A lone phenylalanine sits out in a surface loop of this target, a thioredoxin-like thiol reductase from bacteria. It is greasy and aromatic, and its neighbours include acidic, amide and lysine side chains, so a binder here has to offer both a nonpolar patch and well-placed charges. The changes in binding described below are a model's predictions, as are the structures; nobody has measured them.

Target sequence: MKKVFIISLSILFVSCGTSPQKPLATQPIKASSGEMILLGKINMANLQSSDVSSWFKEEYNKVSVDPQWGKDLQPYLKDLKIKVFMGTWCEDSQREIPHFFKLLDALDFDQRHLEMYAMSEEKTTPQNFEKGLEVFNVPTLIFFRNGNEINRFVELPANSLESDIAKIIKGESYNHSYE

Starting binder, a 73-residue helical miniprotein: DEALIKALRRANAELDRSRGEDDKERLERFLKLFERLIEAVTDEEARKMLKYAIAKIRRILRRIEEREREEQQ

Here is the predicted structure of the unmutated complex.
């Protein structure tokens, strides 16, 4: 009786051992400036469906990616994790974030390894998702391998987004626009 | 230091809105203030915020000056 129950509970525990990923489908909120923004952890569905990010689809569709870009990056993607910090109110985020996601689509990047955060104008979130990461400008794209930050993109391309991201992913020497 | 960090975050938000030629004098005042503050501030996070803010102001001013030169041609 107890042994059978323990075995059954272990099977259920293994099935329930993974935390479900819950999208933060939050409605826009009013910032202290009076502007309506997304704030906190978001996913692609939030970004595509919200009135304050209606720019995303149009900007994404404007991007043209060289079909040859990124083919040499595939060996570097396996252990790559990305944290995206952006502002729905931010013109630089509105330009770079759709471009970045089109590049990720070209790489067929597994977005389960990406987390995205929408920030206040002061570059904060209520839950302090940015704590310890030194996020002072948006967009900021932080790349991790094996739990360690390998590099980051900050606000503006040093050359082009394609070139910058490729260097970061390959672990080549790269200084972002504020270095 | 918490008060300084909060003030720097608000200044950073203002920089995101201060990108035109009408903002040049204000940006120059911020630059001078931050260049003095970074020499005196010991908090590591505040120093890094100041480093980024200084770089951002210099980039914005450079862009404004480039537009001014283009208008003279």
């Amino acid at each position: 009786m107890k042994k059978v129950f323990i075995i059954s509970l272990s099977i259920l525990f293994v099935s329930c051992g993974t935390s479900p990923q819950k999208p933060l489908a939050t409605q826009p909120i009013k910032a202290s400036s009076g502007e309506m923004i997304l704030l906190g952890k978001i996913n692609m569905a939030n970004l595509q469906s919200s009135d304050v990010s209606s720019w995303f689809k149009e900007e994404y569709n404007k991007v043209s990616v060289d079909p040859q870009w990124g083919k040499d990056l595939q060996p570097y993607l396996k252990d790559l994790k990305i944290k995206v910090f952006m502002g729905t109110w931010c013109e630089d985020s509105q330009r770079e974030i759709p471009h970045f996601f089109k590049l990720l689509d070209a790489l067929d990047f597994d977005q389960r390894h990406l987390e995205m955060y929408a920030m206040s104008e002061e570059k904060t979130t209520p839950q302090n998702f940015e704590k310890g990461l030194e996020v002072f400008n948006v967009p900021t794209l932080i790349f991790f391998r094996n739990g360690n930050e390998i590099n980051r993109f900050v606000e503006l391309p040093a050359n082009s987004l394609e070139s910058d991201i490729a260097k970061i992913i390959k672990g080549e020497s790269y200084n972002h626009s504020y270095e | 230091d918490e008060a300084l960090i909060k003030a720097l975050r608000r200044a950073n938000a203002e920089l995101d809105r201060s990108r035109g030629e009408d903002d040049k004098e204000r940006l120059e005042r911020f630059l001078k203030l931050f260049e003095r503050l970074i020499e005196a501030v010991t908090d590591e996070e505040a120093r890094k915020m100041l480093k980024y803010a200084i770089a951002k102001i210099r980039r914005i001013l450079r862009r404004i000056e480039e537009r001014e030169r283009e208008e003279q041609q």

That phenylalanine is Phe136. Around it lie target residues Glu121 to Thr124, Glu134 to Asn137, Glu155, Leu156 and the tail residues His176 to Tyr178. The binder meets them with helix 1 (Arg9, Asn12, Ala13, Asp16, Arg17) and helix 3 (Lys48, Met49, Tyr52, Ala55, Lys56, Arg59). Each mutant below is compared with the running best at that point.

## Arg9→His/Arg10→Val

Computed binding went down sharply, and the starting design stayed the running best. On helix 1, Arg9 had hydrogen-bonded to the backbone of target Glu122 and Lys123 and packed against Glu122 and Thr124. His9 kept only the Glu122 backbone bond. Arg10 had only grazed Glu122, and Val10 had no lasting contact. Asn12 also lost its bond to Lys123. Histidine's shorter side chain probably can't cover what arginine did.

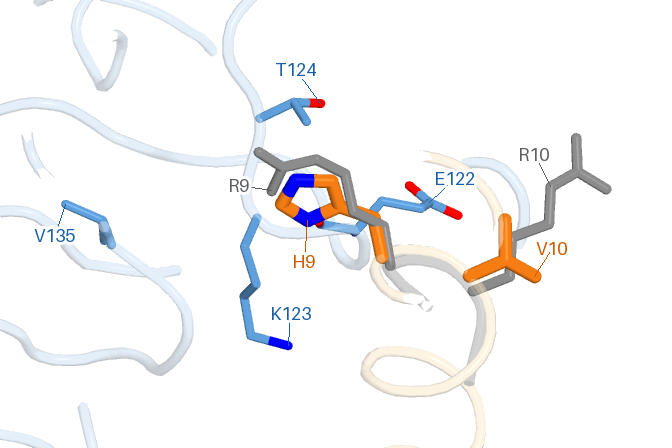
Arg9→His and Arg10→Val near target Glu122, Lys123, Thr124 and Val135, with the old side chain gray, the new one orange and the target blue. The close-ups each come from a single predicted structure, whose polar contacts are dashed; the text goes by what most predictions agree on, which may be fewer bonds.

## Arg19→Gly/Met49→Phe

This mutant ranked higher and became the running best. Gly19, in a binder loop, gave up a salt bridge to target Asp92. On helix 3, Met49 had packed on Phe136; Phe49 covered Glu134, Val135 and Phe136. Leu8 and Asn12 now packed on Phe136 too, although Asn12 lost its bond to Lys123 and Asp16 its packing on Trp89. An aromatic ring facing Phe136 is a plausible reason for the gain, but the two mutations were not separated.

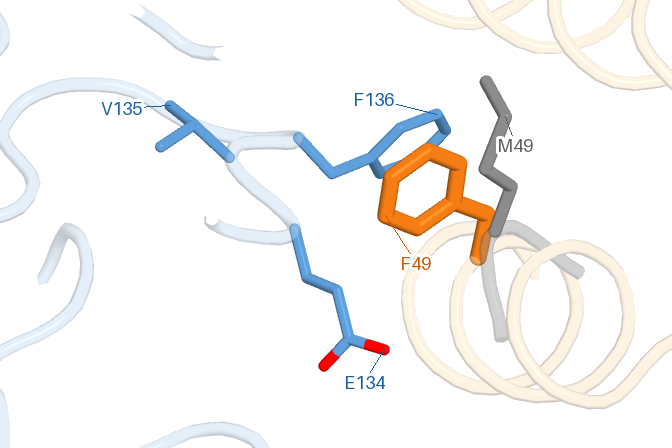
Met49→Phe beside target Glu134, Val135 and Phe136.

## Phe49→Ile/Ala53→Arg

The prediction put this one far behind, so the running best was kept. Phe49 had its broad contact with the loop, and Ala53, one helical turn on, packed on Phe136. The model couldn't place the mutant reliably, so there are no new contacts to compare. Losing the ring at 49 and putting a bulky charge at 53, next to a greasy residue, could each have hurt.

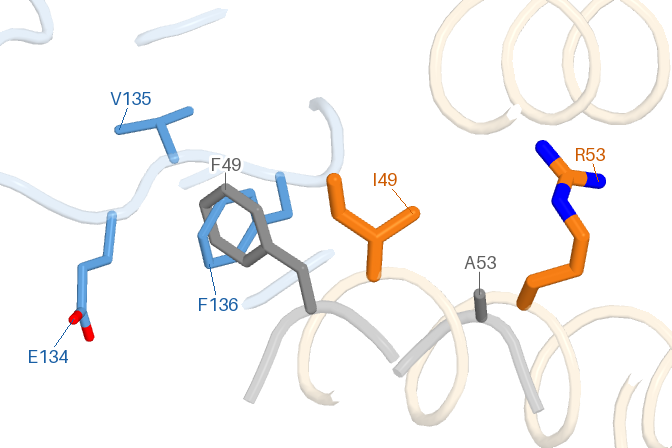
Phe49→Ile and Ala53→Arg near target Glu134, Val135 and Phe136.

## Leu8→Ile/Tyr52→Ile

Here too the mutant was predicted to bind much worse, and it was not carried forward. Leu8 on helix 1 packed on Phe136, while Tyr52 on helix 3 touched Phe136, His176 and Tyr178. No trustworthy placement came out for the mutant. Isoleucine at 52 has neither a ring nor a hydroxyl, which may matter more than the subtle change of shape at 8, but this pair can't prove it.

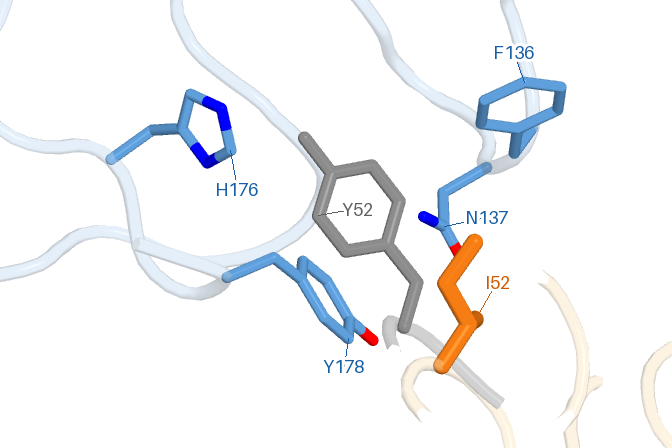
Tyr52→Ile near target Phe136, Asn137, His176 and Tyr178.

## Ala53→Leu/Ala55→Ile

Computed binding went up, and this mutant became the running best. Ile55 packed on Tyr178, as Ala55 had, but with a larger nonpolar side chain, which may be part of the gain. Leu53 had no lasting target contact, whereas Ala53 had touched Phe136. Nearby, Glu45 and Lys48 now packed on Phe136 and Tyr52 hydrogen-bonded to His176, while Leu8 and Asn12 let go of Phe136. The credit can't be divided between the two mutations.

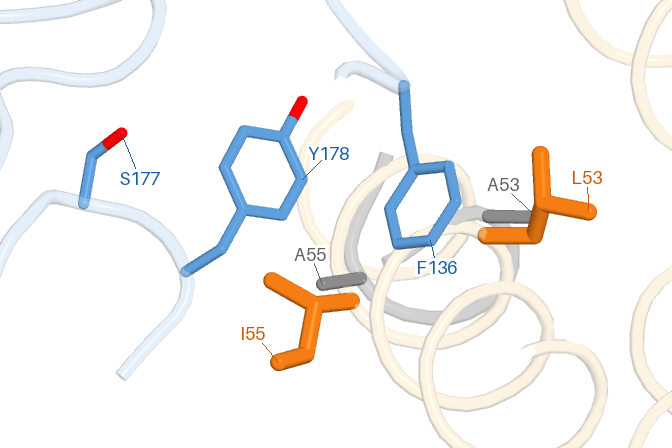
Ala55→Ile and Ala53→Leu near target Phe136, Ser177 and Tyr178.

## Asn12→Tyr/Asp16→Glu

This mutant was predicted to weaken binding, and the running best held. Asn12 had hydrogen-bonded to the Phe136 backbone and to Asn137. Tyr12 kept the Asn137 bond and packed on that residue, but lost the backbone bond, and binder Lys56 lost its own bond to Asn137. Glu16 matched Asp16: a salt bridge to Lys123, with Glu155 uncomfortably close. The contacts therefore point towards position 12, where tyrosine's bulk may have disturbed a compact polar arrangement.

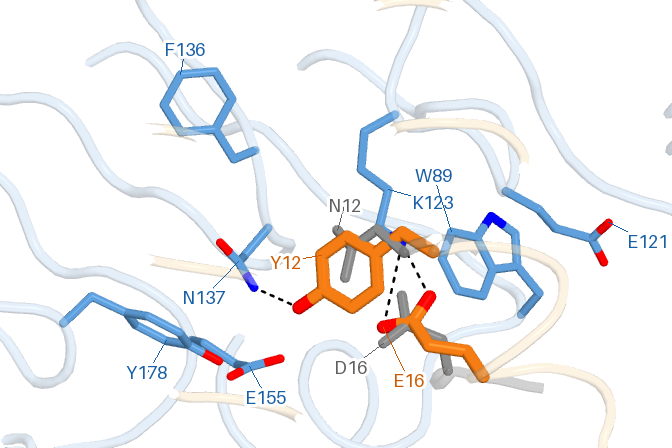
Asn12→Tyr and Asp16→Glu near target Trp89, Glu121, Lys123, Phe136, Asn137, Glu155 and Tyr178.

## Leu61→Ile/Ile64→Ala

Computed binding was essentially unchanged, so the running best stayed put. Both positions are towards the end of helix 3, and neither had a lasting target contact before or after. With nothing altered at the interface, a flat result is unsurprising.

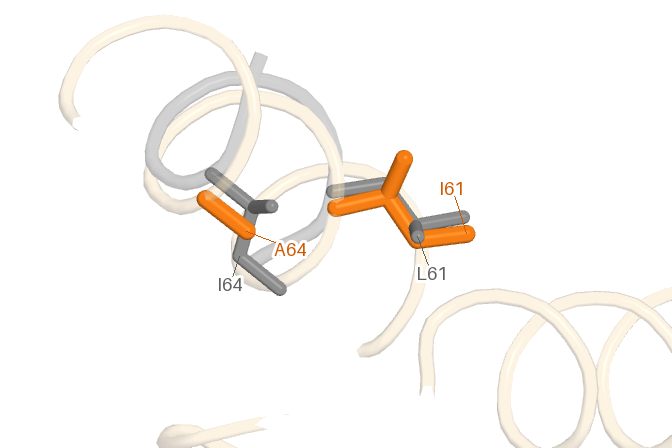
Leu61→Ile and Ile64→Ala, with no target residue close enough to be drawn.

## Gly19→Lys/Gln72→Gly

This came out level with the running best, which was retained. Lys19 picked up a salt bridge and packing with target Glu91, where Gly19 had touched nothing. Position 72, near the binder's end, had no lasting contact either way. An exposed salt bridge from a loop may simply add little, since both partners give up water to form it.

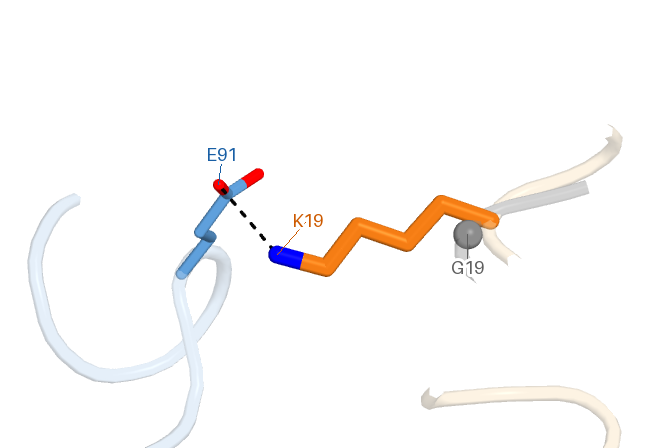
Gly19→Lys near target Glu91.

## Ala13→Pro/Arg59→Lys

Far behind in the prediction, this mutant was dropped. Ala13 sat in helix 1 against Glu121 and Glu122; Arg59 in helix 3 packed on Leu156 and hydrogen-bonded to the Ser177 backbone. The mutant complex had no dependable placement. Proline inside a helix usually disrupts it, which makes it the likelier culprit, though the milder lysine change wasn't tested alone.

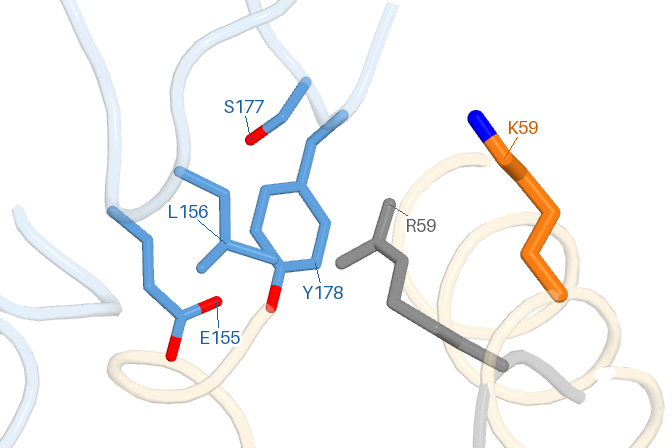
Arg59→Lys, laid onto the earlier design's pose, near target Glu155, Leu156, Ser177 and Tyr178.

## Arg9→Asn/Lys56→Gly

The mutant ranked much lower, leaving the running best in place. By now Arg9 hydrogen-bonded to the backbone of Glu122, Lys123 and Val135. Lys56 held Asn137 by a hydrogen bond and Glu155 by a salt bridge, and packed on Tyr178. Again the model gave no reliable arrangement. Both mutations removed a long, positively charged side chain from an acidic surface, so either or both could be responsible.

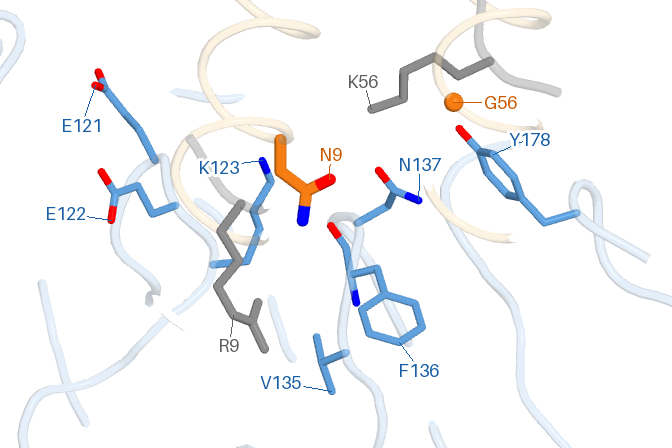
Arg9→Asn and Lys56→Gly, laid onto the earlier design's pose, near target Glu121, Glu122, Lys123, Val135, Phe136, Asn137 and Tyr178.

## Tyr52→Arg/Ile55→Leu

Binding was predicted to be far worse, and the running best survived. Tyr52 had packed on Phe136, His176 and Tyr178 and hydrogen-bonded to His176; Ile55 packed on Tyr178. The model's placement of the mutant was too uncertain to read. Arginine swaps an aromatic ring for a charge in a largely aromatic pocket, a likelier problem than exchanging isoleucine for leucine, which is equally greasy.

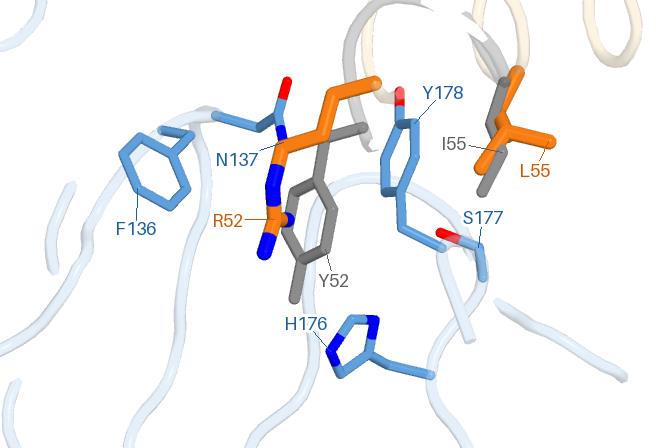
Tyr52→Arg and Ile55→Leu near target Phe136, Asn137, His176, Ser177 and Tyr178.

## Arg36→Ala/Glu45→Val

No real change was predicted, and the running best was kept. Arg36, on helix 2, made no lasting target contact, nor did Ala36. At the start of helix 3, Val45 packed on Glu134 and Phe136 just as Glu45 had. Lys48 lost its packing on Glu134 and Arg59 its packing on Leu156, yet the ranking hardly moved, so those two contacts may count for little.

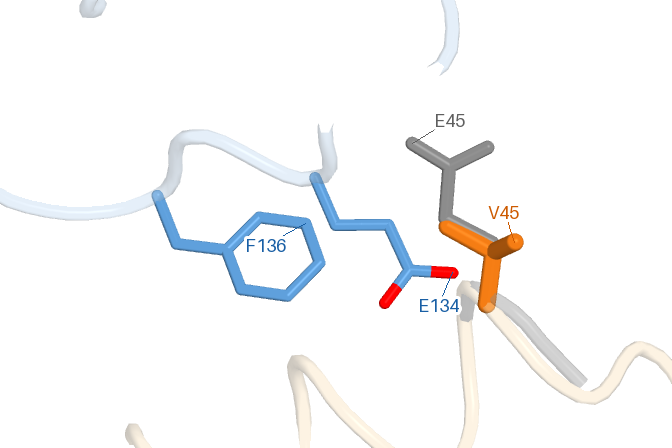
Glu45→Val near target Glu134 and Phe136.

## Phe49→Tyr/Lys56→Val

Computed binding fell steeply, so this mutant was set aside. Phe49 had packed on Phe136, and Lys56 had its bonds to Asn137 and Glu155 plus packing on Tyr178. The mutant's placement was unreliable. Valine can't form either polar link, and tyrosine brings a hydroxyl to a greasy contact; the pair doesn't say which cost more.

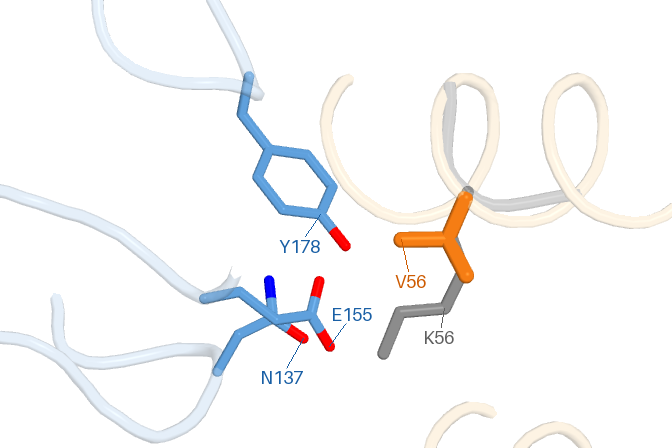
Lys56→Val, laid onto the earlier design's pose, near target Asn137, Glu155 and Tyr178.

## Gly19→Lys/Glu28→Arg

The prediction called it a tie, and nothing was carried forward. This time Lys19 only brushed Glu91, and position 28 on helix 2 stayed clear of the target. Binder Lys56 came near target Lys123, a like-charge pairing, without a visible penalty.

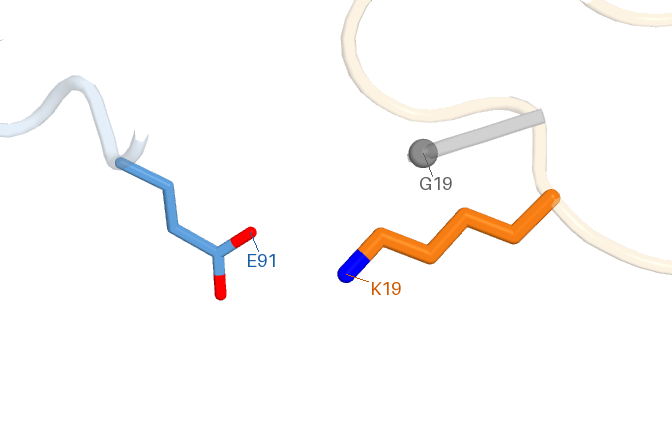
Gly19→Lys near target Glu91.

## Phe49→Tyr/Tyr52→Leu

This mutant came out far behind the running best, which stayed. Here the new contacts could be read. Tyr49 still packed on Phe136 and even gained a hydrogen bond to its backbone. Leu52 kept Phe136 and Tyr178 and added Asn137, but lost His176 altogether. Arg9 lost its Val135 backbone bond, and Ala13 and Arg59 lost packing. Leucine's missing ring and hydroxyl are a reasonable suspect, though Tyr49 can't be cleared.

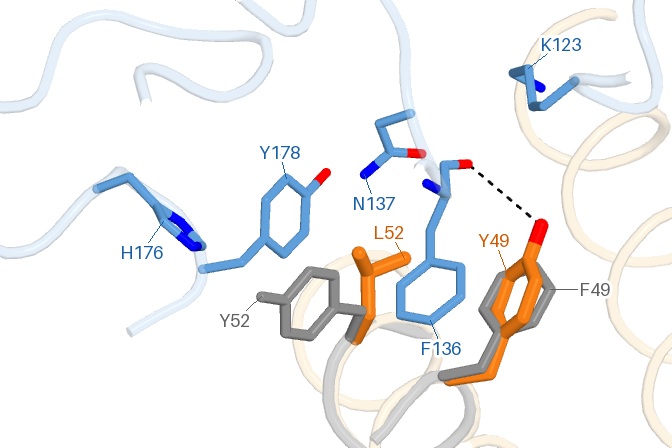
Tyr52→Leu and Phe49→Tyr near target Lys123, Phe136, Asn137, His176 and Tyr178.

## Gly19→Lys/Phe30→Tyr

Computed binding held steady, and so did the running best. Neither Lys19 nor Tyr30, on helix 2, had a lasting target contact, and nor had the residues they replaced.

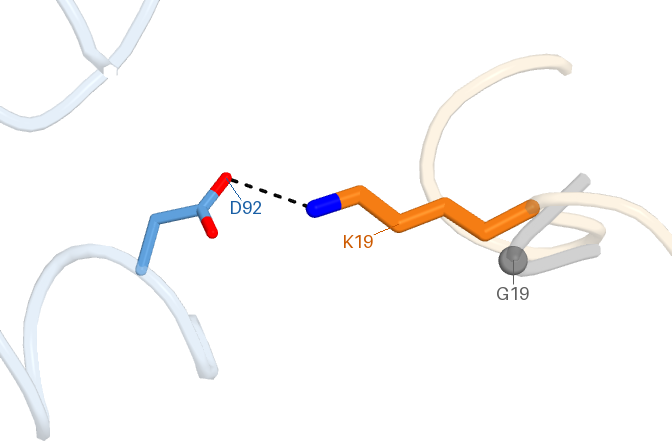
Gly19→Lys near target Asp92.

## Lys6→Ala/Gly19→Lys

Once more the ranking was about equal, with no change of running best. Lys19 formed a salt bridge to Glu91, position 6 on helix 1 touched nothing before or after, and Arg59 lost its packing on Leu156. Across its mutants, Lys19 made this bridge in some models and not in others, with the same flat result.

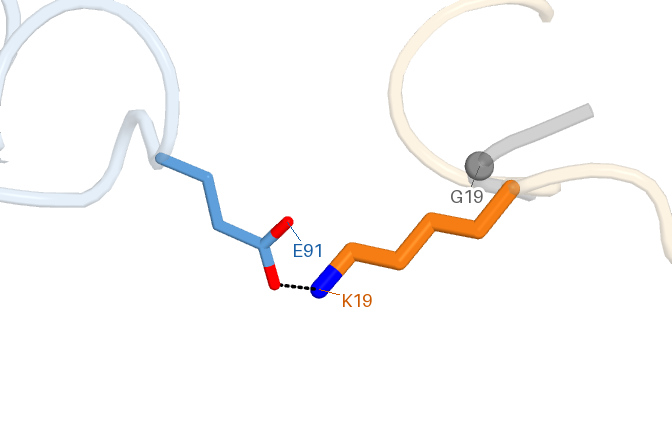
Gly19→Lys near target Glu91.

## Arg9→Gln/Ile55→Tyr

This was predicted to weaken binding greatly, and the running best remained. Gln9 lost all three backbone hydrogen bonds and only skimmed Glu122 and Thr124. Tyr55 kept Tyr178 and gained a bond to the Ser177 backbone, while Tyr52 picked up Asn137. Those gains didn't make up the difference. Glutamine is shorter than arginine and uncharged, which fits the lost contacts, though Tyr55 may have contributed.

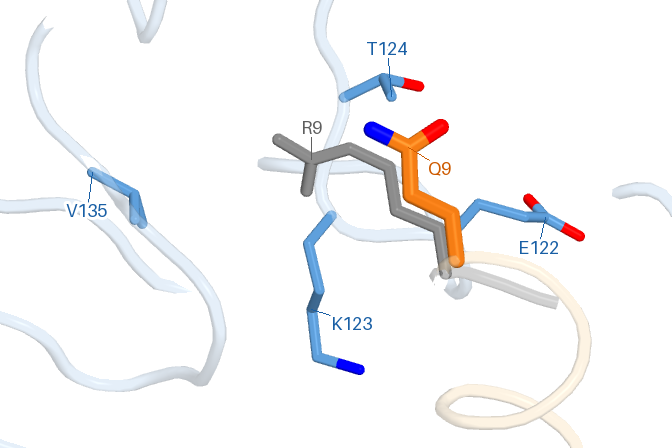
Arg9→Gln near target Glu122, Lys123, Thr124 and Val135.

The overall best was therefore the Ala53→Leu/Ala55→Ile mutant, which also carries Arg19→Gly and Met49→Phe. It was predicted to bind better than the starting design, with a confidently modelled interface.

Final design: DEALIKALRRANAELDRSGGEDDKERLERFLKLFERLIEAVTDEEARKFLKYLIIKIRRILRRIEEREREEQQ

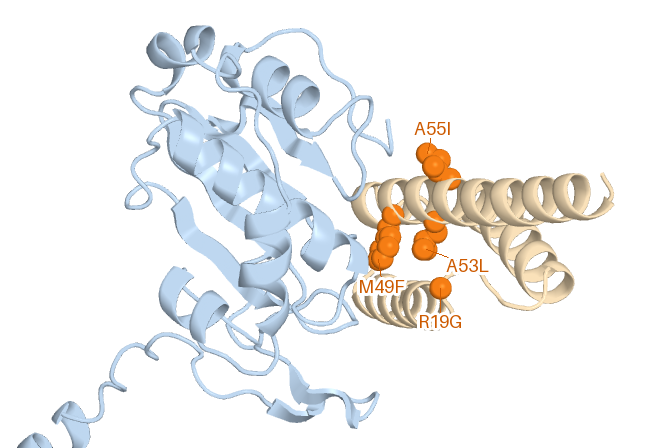
The whole final complex, target pale blue and binder pale orange, with side chains that differ from the start as orange spheres.

## What this target wants from a binder

The predictions favor a greasy, aromatic centre with charged residues around it. Position 49 should carry phenylalanine against Phe136; isoleucine and tyrosine both appeared only in mutants that fell far behind, always with a partner mutation. Position 52 should stay tyrosine, which reaches Phe136, His176 and Tyr178; isoleucine, arginine and leucine all came with large losses, again in pairs. At 55, isoleucine against Tyr178 is the best supported choice, while leucine and tyrosine remain unresolved because each was tested beside a riskier change.

Around that centre, position 9 wants arginine, long and positively charged, for the backbone of Glu122, Lys123 and Val135: histidine, asparagine and glutamine all went with steep drops. Lysine at 56 suits Asn137 and Glu155, and small or greasy replacements look risky. Asparagine at 12 looks better than tyrosine. Keep proline out of helix 1, and be wary of a charge at 53.

Position 45 accepts glutamate or valine. Position 19 and the tested sites on helix 2 appear free to vary, so a new salt bridge from 19 to Glu91 is not where the predictions suggest looking for improvement.